User: A tryptophan sits in a loop beside the strands that form this site on the WWE domain of human triacylglycerol hydrolase DDHD2. What does a 67-residue, two-helix minibinder need there?

Target: DMDAGSLYEPVSPHWFYCKIIDSKETWIPFNSEDSQQLEEAYSSGKGCNGRVVPTDGGRYDVHLGERMRYAVYWDELASEVRR

Starting binder: QSEEEEEDAEDLAFLQSGQKILMAYFRPEAKALGFSEAEQREVSRIIFWILMALLEIRRAAREAAQQ

Structure prediction before any mutation:
Amino acid sequence: DMDAGSLYEPVSPHWFYCKIIDSKETWIPFNSEDSQQLEEAYSSGKGCNGRVVPTDGGRYDVHLGERMRYAVYWDELASEVRR
Amino acid sequence: QSEEEEEDAEDLAFLQSGQKILMAYFRPEAKALGFSEAEQREVSRIIFWILMALLEIRRAAREAAQQ
């Protein structure tokens, strides 16, 4: 949870996707441009269900659900996305 | 909360299993019909949109059962 008091003013939240590297789940940051696009879509509130944000130059679609988010590259299995 | 973790894992497994099944079913047919690479990408995107819709149905059913 947040610290009490006025706390720091954090930089905008950053978005990550999950890949398996060396048999371990690894959370990899989206680049800044993609992360900003995801944050804008998330914050806009235009219906989280089915919202799709193209990232990585359009190679990944990020599906923003109310609780779960998924990144899908057209020839890969879905990856979890977190904020 | 462990319930959320279980649901998240189940949802991801559902999507990945569905991708394996549906892509294995449709991808060879698309290639045989001469679909371009771009058209094959659209098939994969449509498959995932279907799976997301089915996931929402599963979530609604799970939520109702918990009431």

Advisor: Each round tests changes to the binder against the running best. All structures and outcomes here come from computation, not measurement.

User: What does E4Q/M52F do in the first round?

Advisor: Binder Glu4, on helix 1, pairs with target Arg67, and Met52, on helix 2, rests against target His63 and Tyr70. The variant ranks about the same, so the starting design stays. The pose shifts and Phe52 adds target Met68, perhaps offsetting the lost salt bridge.

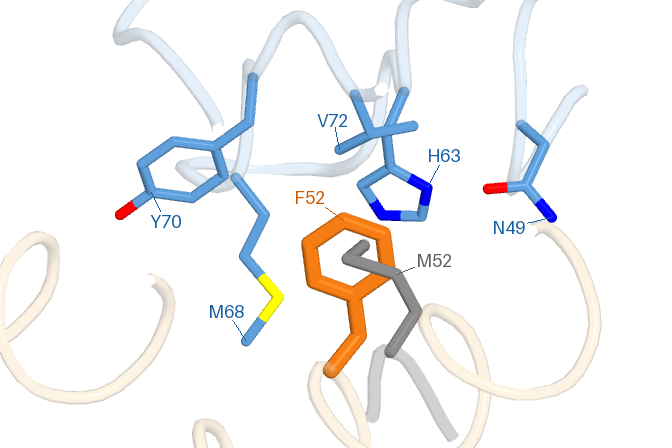
M52F near target His63, Met68 and Tyr70, with the old side chain gray, the new one orange and target residues blue. These views use one predicted model apiece and draw its polar contacts as dashes; the text counts only contacts that most of the models share.

User: And E37I/E56T, on helix 2?

Advisor: Binder Glu37 has no lasting partner, and Glu56 grazes target Asn49. The ranking holds level. Ile37 reaches target Trp74, the loop tryptophan, and Thr56 brushes target Met68, apparently adding little.

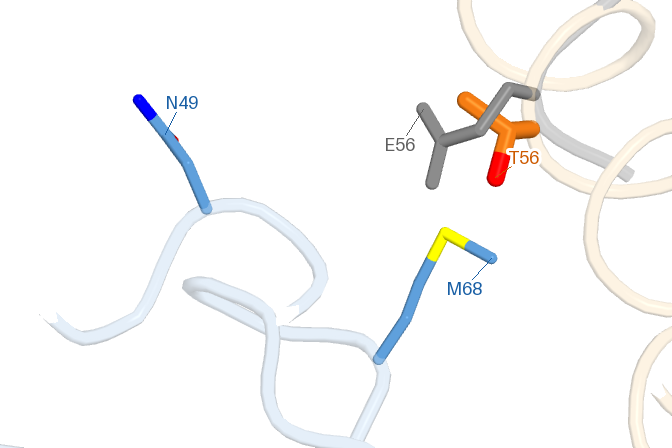
E56T beside target Asn49 and Met68.

User: What about E4N/Q16Y?

Advisor: Binder Glu4 bridges to target Arg67, while Gln16 touches target Leu77 and hydrogen-bonds to the Ala78 backbone. The pair is predicted to destabilize the complex. No reliable pose emerges, so blaming the loss of those polar links is only a guess.

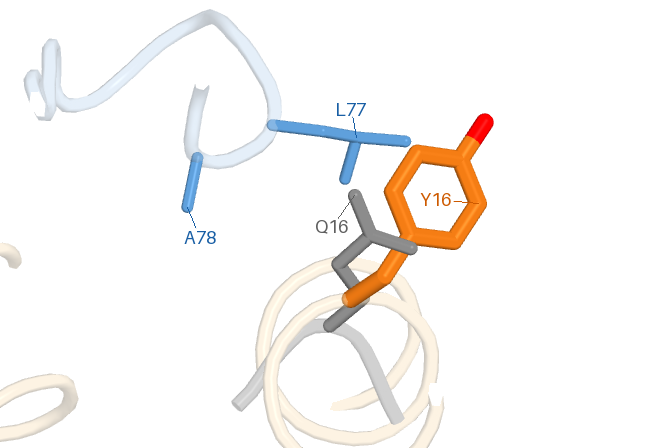
Q16Y beside target Leu77 and Ala78.

User: How does R45I/I46L fare?

Advisor: Binder Arg45 forms a salt bridge with target Asp61, and Ile46 makes no regular contact. The rank is essentially unchanged. Ile45 still lies against Asp61 and Leu46 stays clear, suggesting this bridge is dispensable.

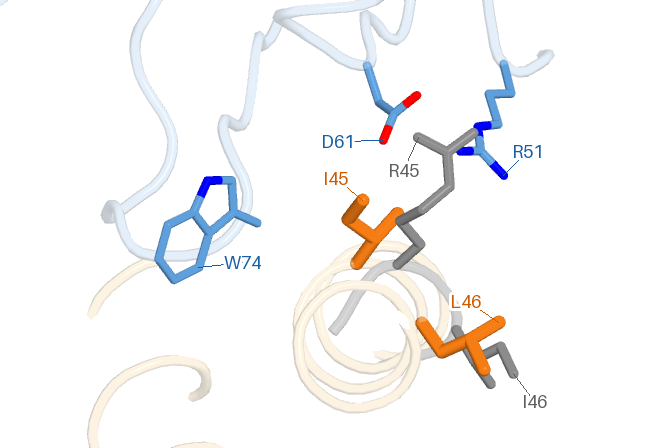
R45I/I46L with target Arg51, Asp61 and Trp74.

User: And two methionines, W49M/L55M?

Advisor: Binder Trp49 covers target Val52 and His63, and Leu55 meets target Tyr70. This ranks about level, though the pose is too uncertain to say what either methionine does.

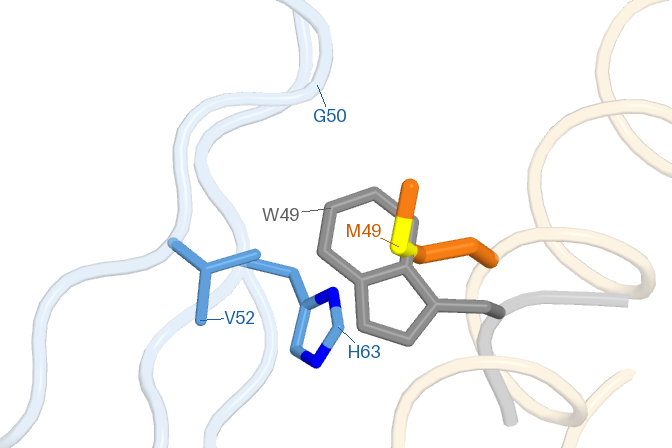
W49M near target Gly50, Val52 and His63.

User: What happens with D8R/K20R/F48M/E63D?

Advisor: Binder Asp8 touches target Met68 and sits near the like-charged Glu80. Lys20 meets target Leu77, Phe48 covers target His63, Val72 and Ala78, and Glu63 has no steady partner. The set is predicted to stabilize the complex and becomes the running best.

Arg8 bridges to target Glu25 and Glu80, and Asp63 to target Arg67. Arg20 keeps target Leu77, and Met48 keeps target His63 and Val72. Replacing repulsion with attraction plausibly helps, but no single change can take the credit.

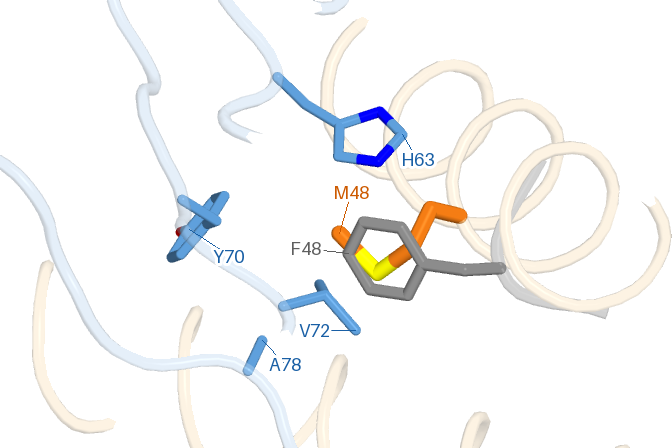
F48M among target His63, Tyr70, Val72 and Ala78.

User: On that design, what does L15V/M52L do?

Advisor: Binder Leu15 contacts target Tyr70 and Ala78, and Met52 now spans target His63, Met68 and Tyr70. The ranking hardly moves, and neither change is kept. Val15 loses Ala78 and Leu52 loses Met68, but both still cover Tyr70, which may suffice.

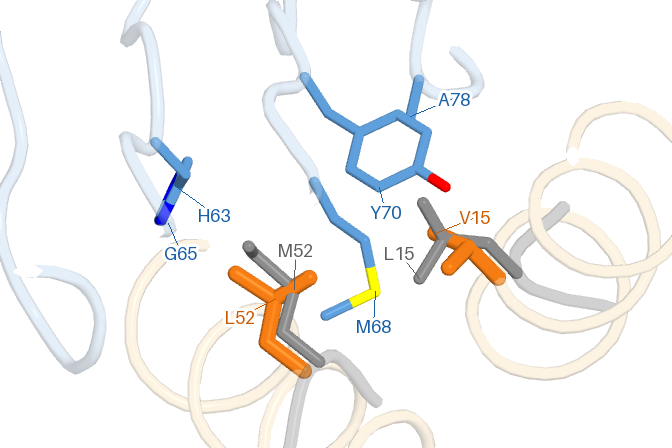
L15V/M52L around target His63, Met68, Tyr70 and Ala78.

User: And E37R/S44N/R45I/M52L?

Advisor: Binder Glu37 skims target Trp74, whose backbone hydrogen-bonds with Ser44. Arg45 pairs with target Asp61, and Met52 lies across the target's strands. Predicted stability is similar. Arg37 leans on Trp74 and Asn44 preserves the hydrogen bond, while Ile45 gives up the salt bridge and Leu52 loses target Met68. Gains and losses may cancel.

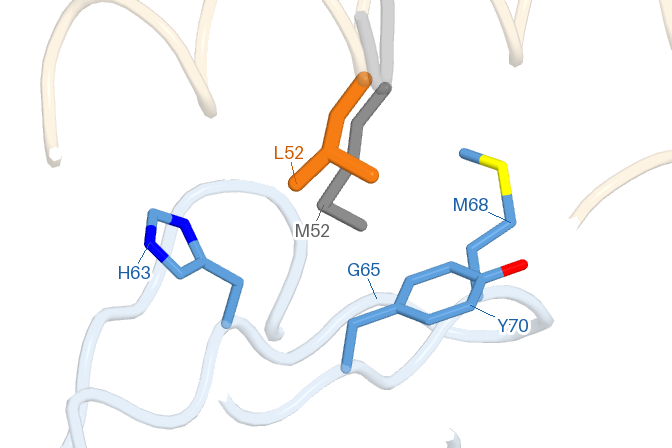
M52L facing target His63, Met68 and Tyr70.

User: What about L15V/W49Q?

Advisor: Binder Leu15 touches target Tyr70 and Ala78, while Trp49 by now lacks a stable contact. This ranks better, and both changes carry forward. Val15 retains Tyr70, and Gln49 only grazes target Val52 and His63. The contacts don't explain the gain, though a polar side chain may suit that spot better than an idle aromatic ring.

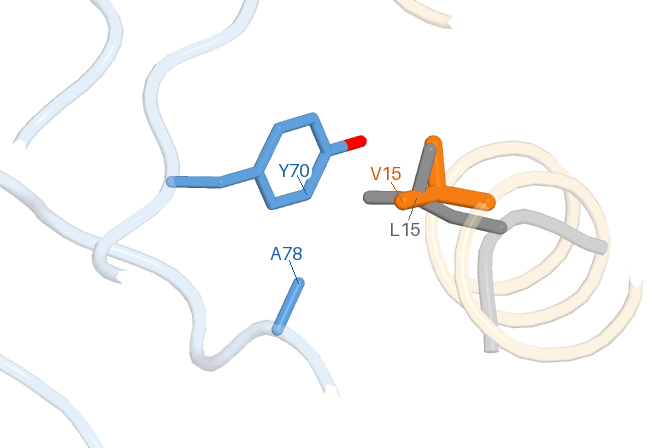
L15V beside target Tyr70 and Ala78.

User: What comes of A9R/Q40K?

Advisor: Binder Ala9 is off the interface, and Gln40 just reaches target Trp74. The pair ranks far better and becomes the running best. Arg9 finds no steady partner, but Lys40 settles against Trp74, as do binder Met23 and Ala30. Lysine's long, positively tipped chain suits an aromatic ring, so enclosing the tryptophan from both helices may help. So may extra positive charge near an acidic surface; the two changes aren't separated.

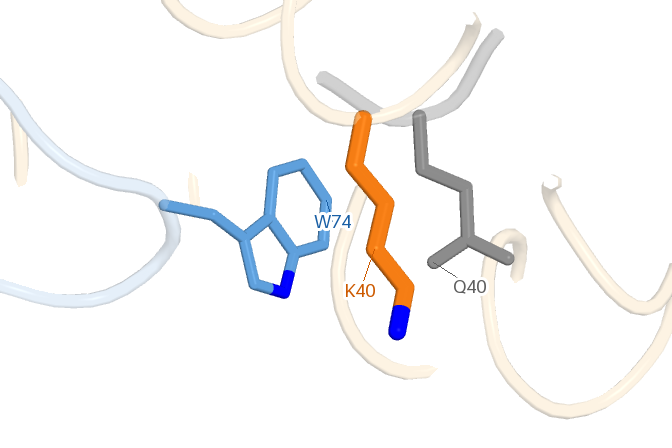
Q40K beside target Trp74.

User: How about L12F/R27N/K40F/S44L?

Advisor: Binder Leu12 rests on target Tyr70 and Glu80, and Arg27 pairs with target Asp75. Lys40 lies against target Trp74, which Ser44 brushes. The set is predicted to destabilize the complex greatly. Phe12 spreads across the strands and Phe40 and Leu44 meet Trp74, but Asn27 loses the salt bridge, binder Val15 leaves Tyr70 and Met23 leaves Trp74. Added bulk may displace useful neighbors.

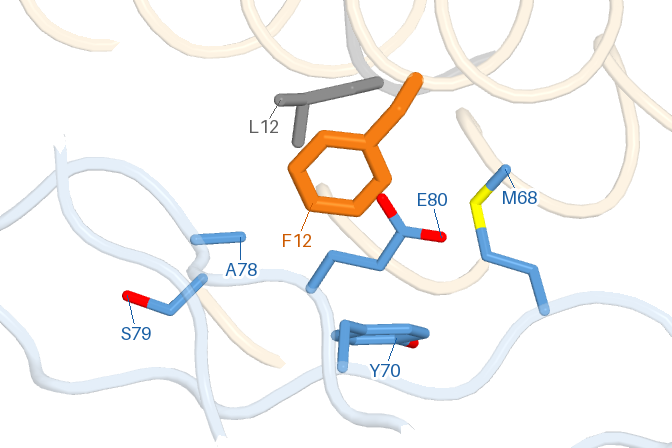
L12F near target Met68, Tyr70 and Glu80.

User: And R8H/D11V/L12Y/D63Q?

Advisor: Binder Arg8 bridges to target Glu25 and Glu80, and Asp63 to target Arg67. Asp11 grazes target Tyr70, where Leu12 sits. This ranks far worse. His8 and Tyr12 hydrogen-bond to Glu80, Val11 skims target Met68, and Gln63 disengages. Neutral hydrogen bonds seem a poor exchange for the charge pairs, and another ring at position 12 again accompanies binder Val15 leaving Tyr70.

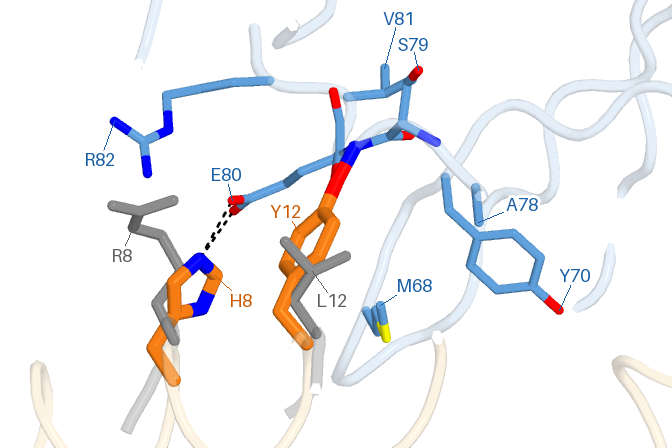
R8H/L12Y near target Met68, Tyr70, Ser79 and Glu80.

User: What does R45I/M52L do on this running best?

Advisor: Binder Arg45 pairs with target Asp61, and Met52 covers target His63, Met68 and Tyr70. The result is roughly a tie. Ile45 lies against target Val52, Asp61 and His63, Leu52 drops Met68, and binder Glu56 gains a bridge to target Arg67, possibly compensating.

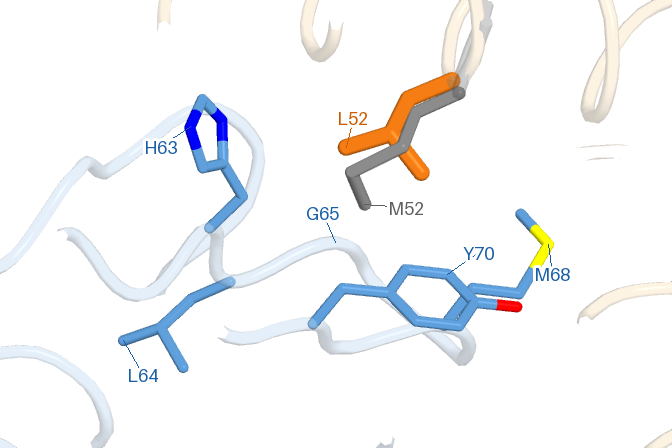
M52L with target His63, Gly65, Met68 and Tyr70.

User: And S44N/E56A?

Advisor: Binder Ser44 lightly touches target Val72, Tyr73 and Trp74, and Glu56 skims target Arg67 and Met68. A large destabilization is predicted. Asn44 presses on Trp74, and Ala56 grazes Met68. These contacts don't explain the drop. Asn44 is tolerated in round eight, so any crowding would depend on its surroundings.

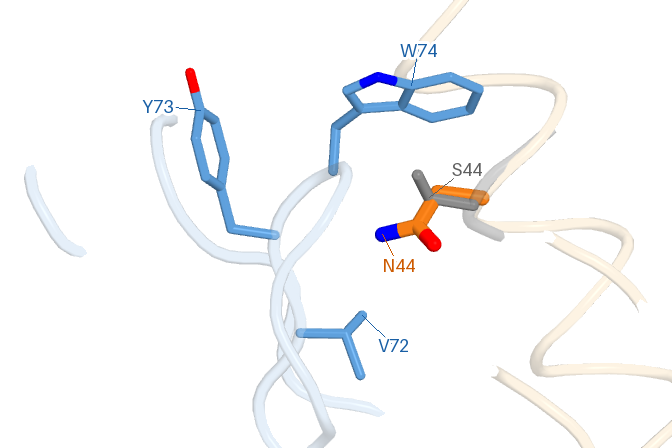
S44N beside target Val72, Tyr73 and Trp74.

User: What about R27N/K40T/S44Y/E56W?

Advisor: Binder Arg27 pairs with target Asp75, Lys40 flanks target Trp74, and Ser44 and Glu56 make only glancing contacts. The variant ranks far worse. Asn27, Thr40 and Tyr44 all touch Trp74, and Trp56 reaches target Asn49 and Met68. However, the bridges to target Asp75 and Glu25 vanish, and binder Met23 leaves Trp74. Lost positive charge and rearranged packing may outweigh the additions.

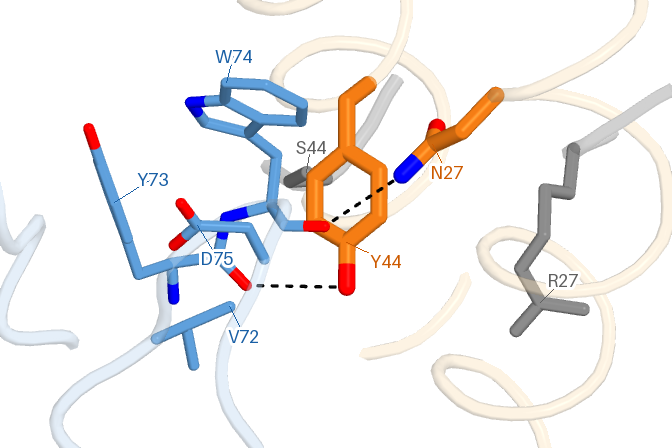
R27N/S44Y around target Tyr73, Trp74 and Asp75.

User: How does M52L/D63E compare?

Advisor: Binder Met52 spans target His63, Met68 and Tyr70, and Asp63 bridges to target Arg67. It ranks worse. Glu63 keeps that bridge, and Leu52 loses Met68, as it does in level-ranking variants. Elsewhere, binder Arg8 parts from target Glu25 and binder Arg41 from target Asp61, so the cost may be indirect.

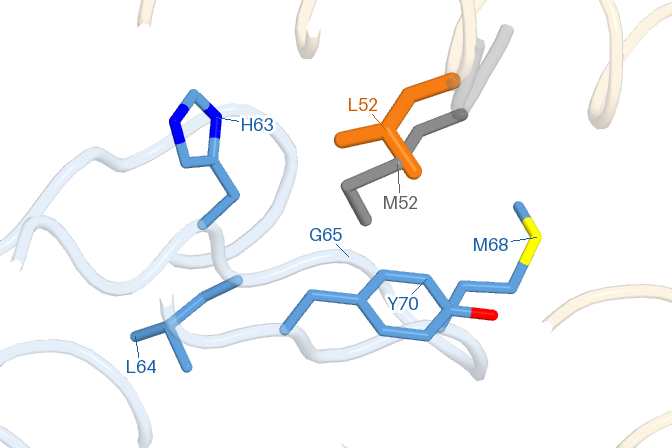
M52L near target His63, Leu64, Met68 and Tyr70.

User: And R41Y/R45I?

Advisor: Both binder arginines form salt bridges with target Asp61. Replacing them is predicted to destabilize the complex sharply. Tyr41 lies against target Pro54 and Asp61, while Ile45 hardly reaches the surface. Since R45I is tolerated elsewhere, the likely problem is leaving that carboxylate with neither positive partner.

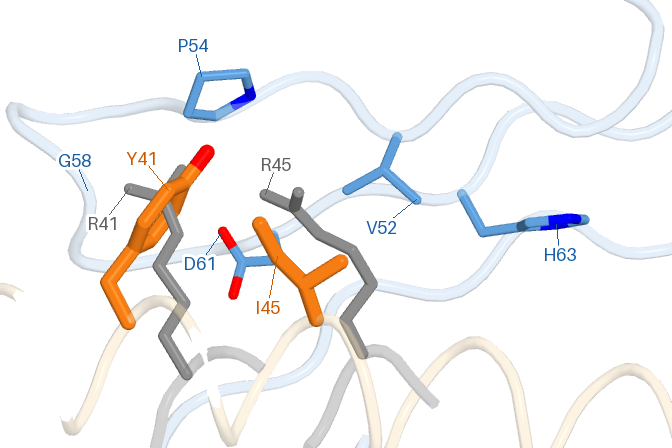
R41Y/R45I around target Val52, Pro54 and Asp61.

User: What happens with R8D/M23L/M48F/E56A?

Advisor: Binder Arg8 pairs with target Glu25 and Glu80, Met23 touches target Trp74 and Asp75, Met48 covers target His63, Tyr70 and Val72, and Glu56 is peripheral. This ranks far worse. Phe48 keeps the same partners, Leu23 retains Trp74 and Ala56 loses contact. Asp8 faces the negative Glu80, making repulsion a plausible, though unisolated, cause.

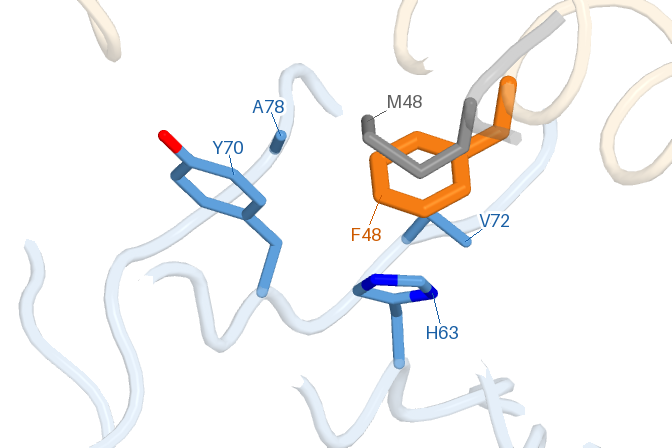
M48F among target His63, Tyr70, Val72 and Ala78.

User: And M23L/Y25I/R45I/E56A?

Advisor: Binder Met23 meets target Trp74 and Asp75, Arg45 pairs with target Asp61, Glu56 makes faint contact and Tyr25 has no steady partner. The rank stays about even. Leu23 keeps Trp74, Ile45 meets target Asp61 and His63, and Ile25 and Ala56 touch little or nothing. Binder Arg8 loses its bridges while Glu4 gains one to target Arg67, so Arg8's pairing appears replaceable.

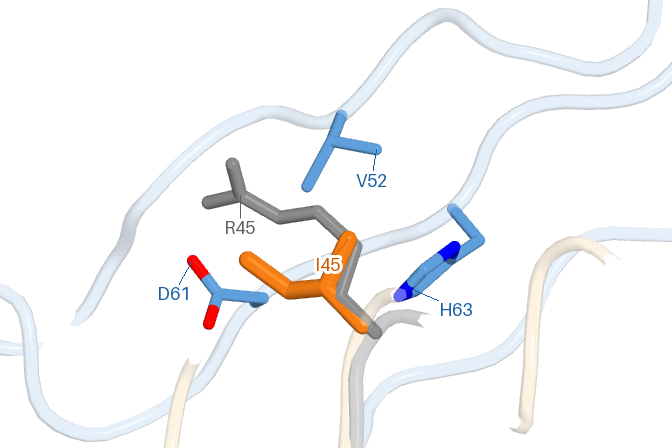
R45I near target Val52, Asp61 and His63.

User: Which design is best overall, and what does this target want?

Advisor: The round ten design, carrying D8R/A9R/L15V/K20R/Q40K/F48M/W49Q/E63D, ranks far better than the start, with a moderately confident predicted interface.

Final binder: QSEEEEERREDLAFVQSGQRILMAYFRPEAKALGFSEAEKREVSRIIMQILMALLEIRRAARDAAQQ

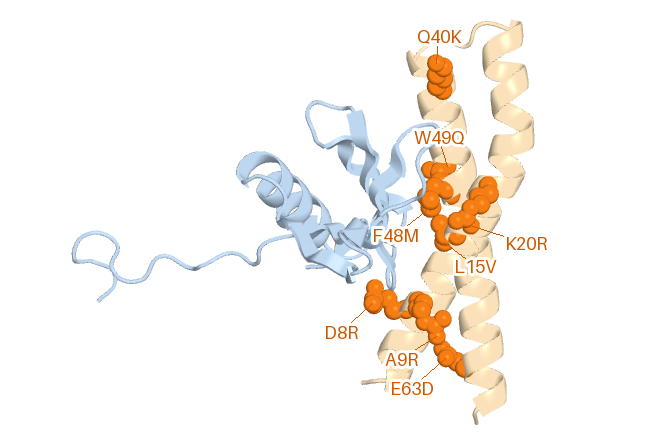
The final complex, with the target pale blue, the binder pale orange and side chains that differ from the start as orange spheres.

The predictions favor surrounding target Trp74 with binder Met23, Ala30, Lys40 and Val43. They also favor nonaromatic hydrophobic side chains at binder positions 12, 15, 48, 52 and 55 over target His63, Met68, Tyr70 and Val72, with glutamines at 16 and 19 hydrogen-bonding to the loop backbone.

Around that core, they favor complementary charges: binder Arg8 by target Glu25 and Glu80, Arg27 by target Asp75, Arg41 by target Asp61, and Asp63 by target Arg67. Binder position 45 tolerates isoleucine while Arg41 remains.

Judging from combined changes, the things to avoid in the binder are an acid at 8, aromatic rings at 12, bulk at 44, replacing Arg27 and Lys40 together, and removing both arginines beside target Asp61.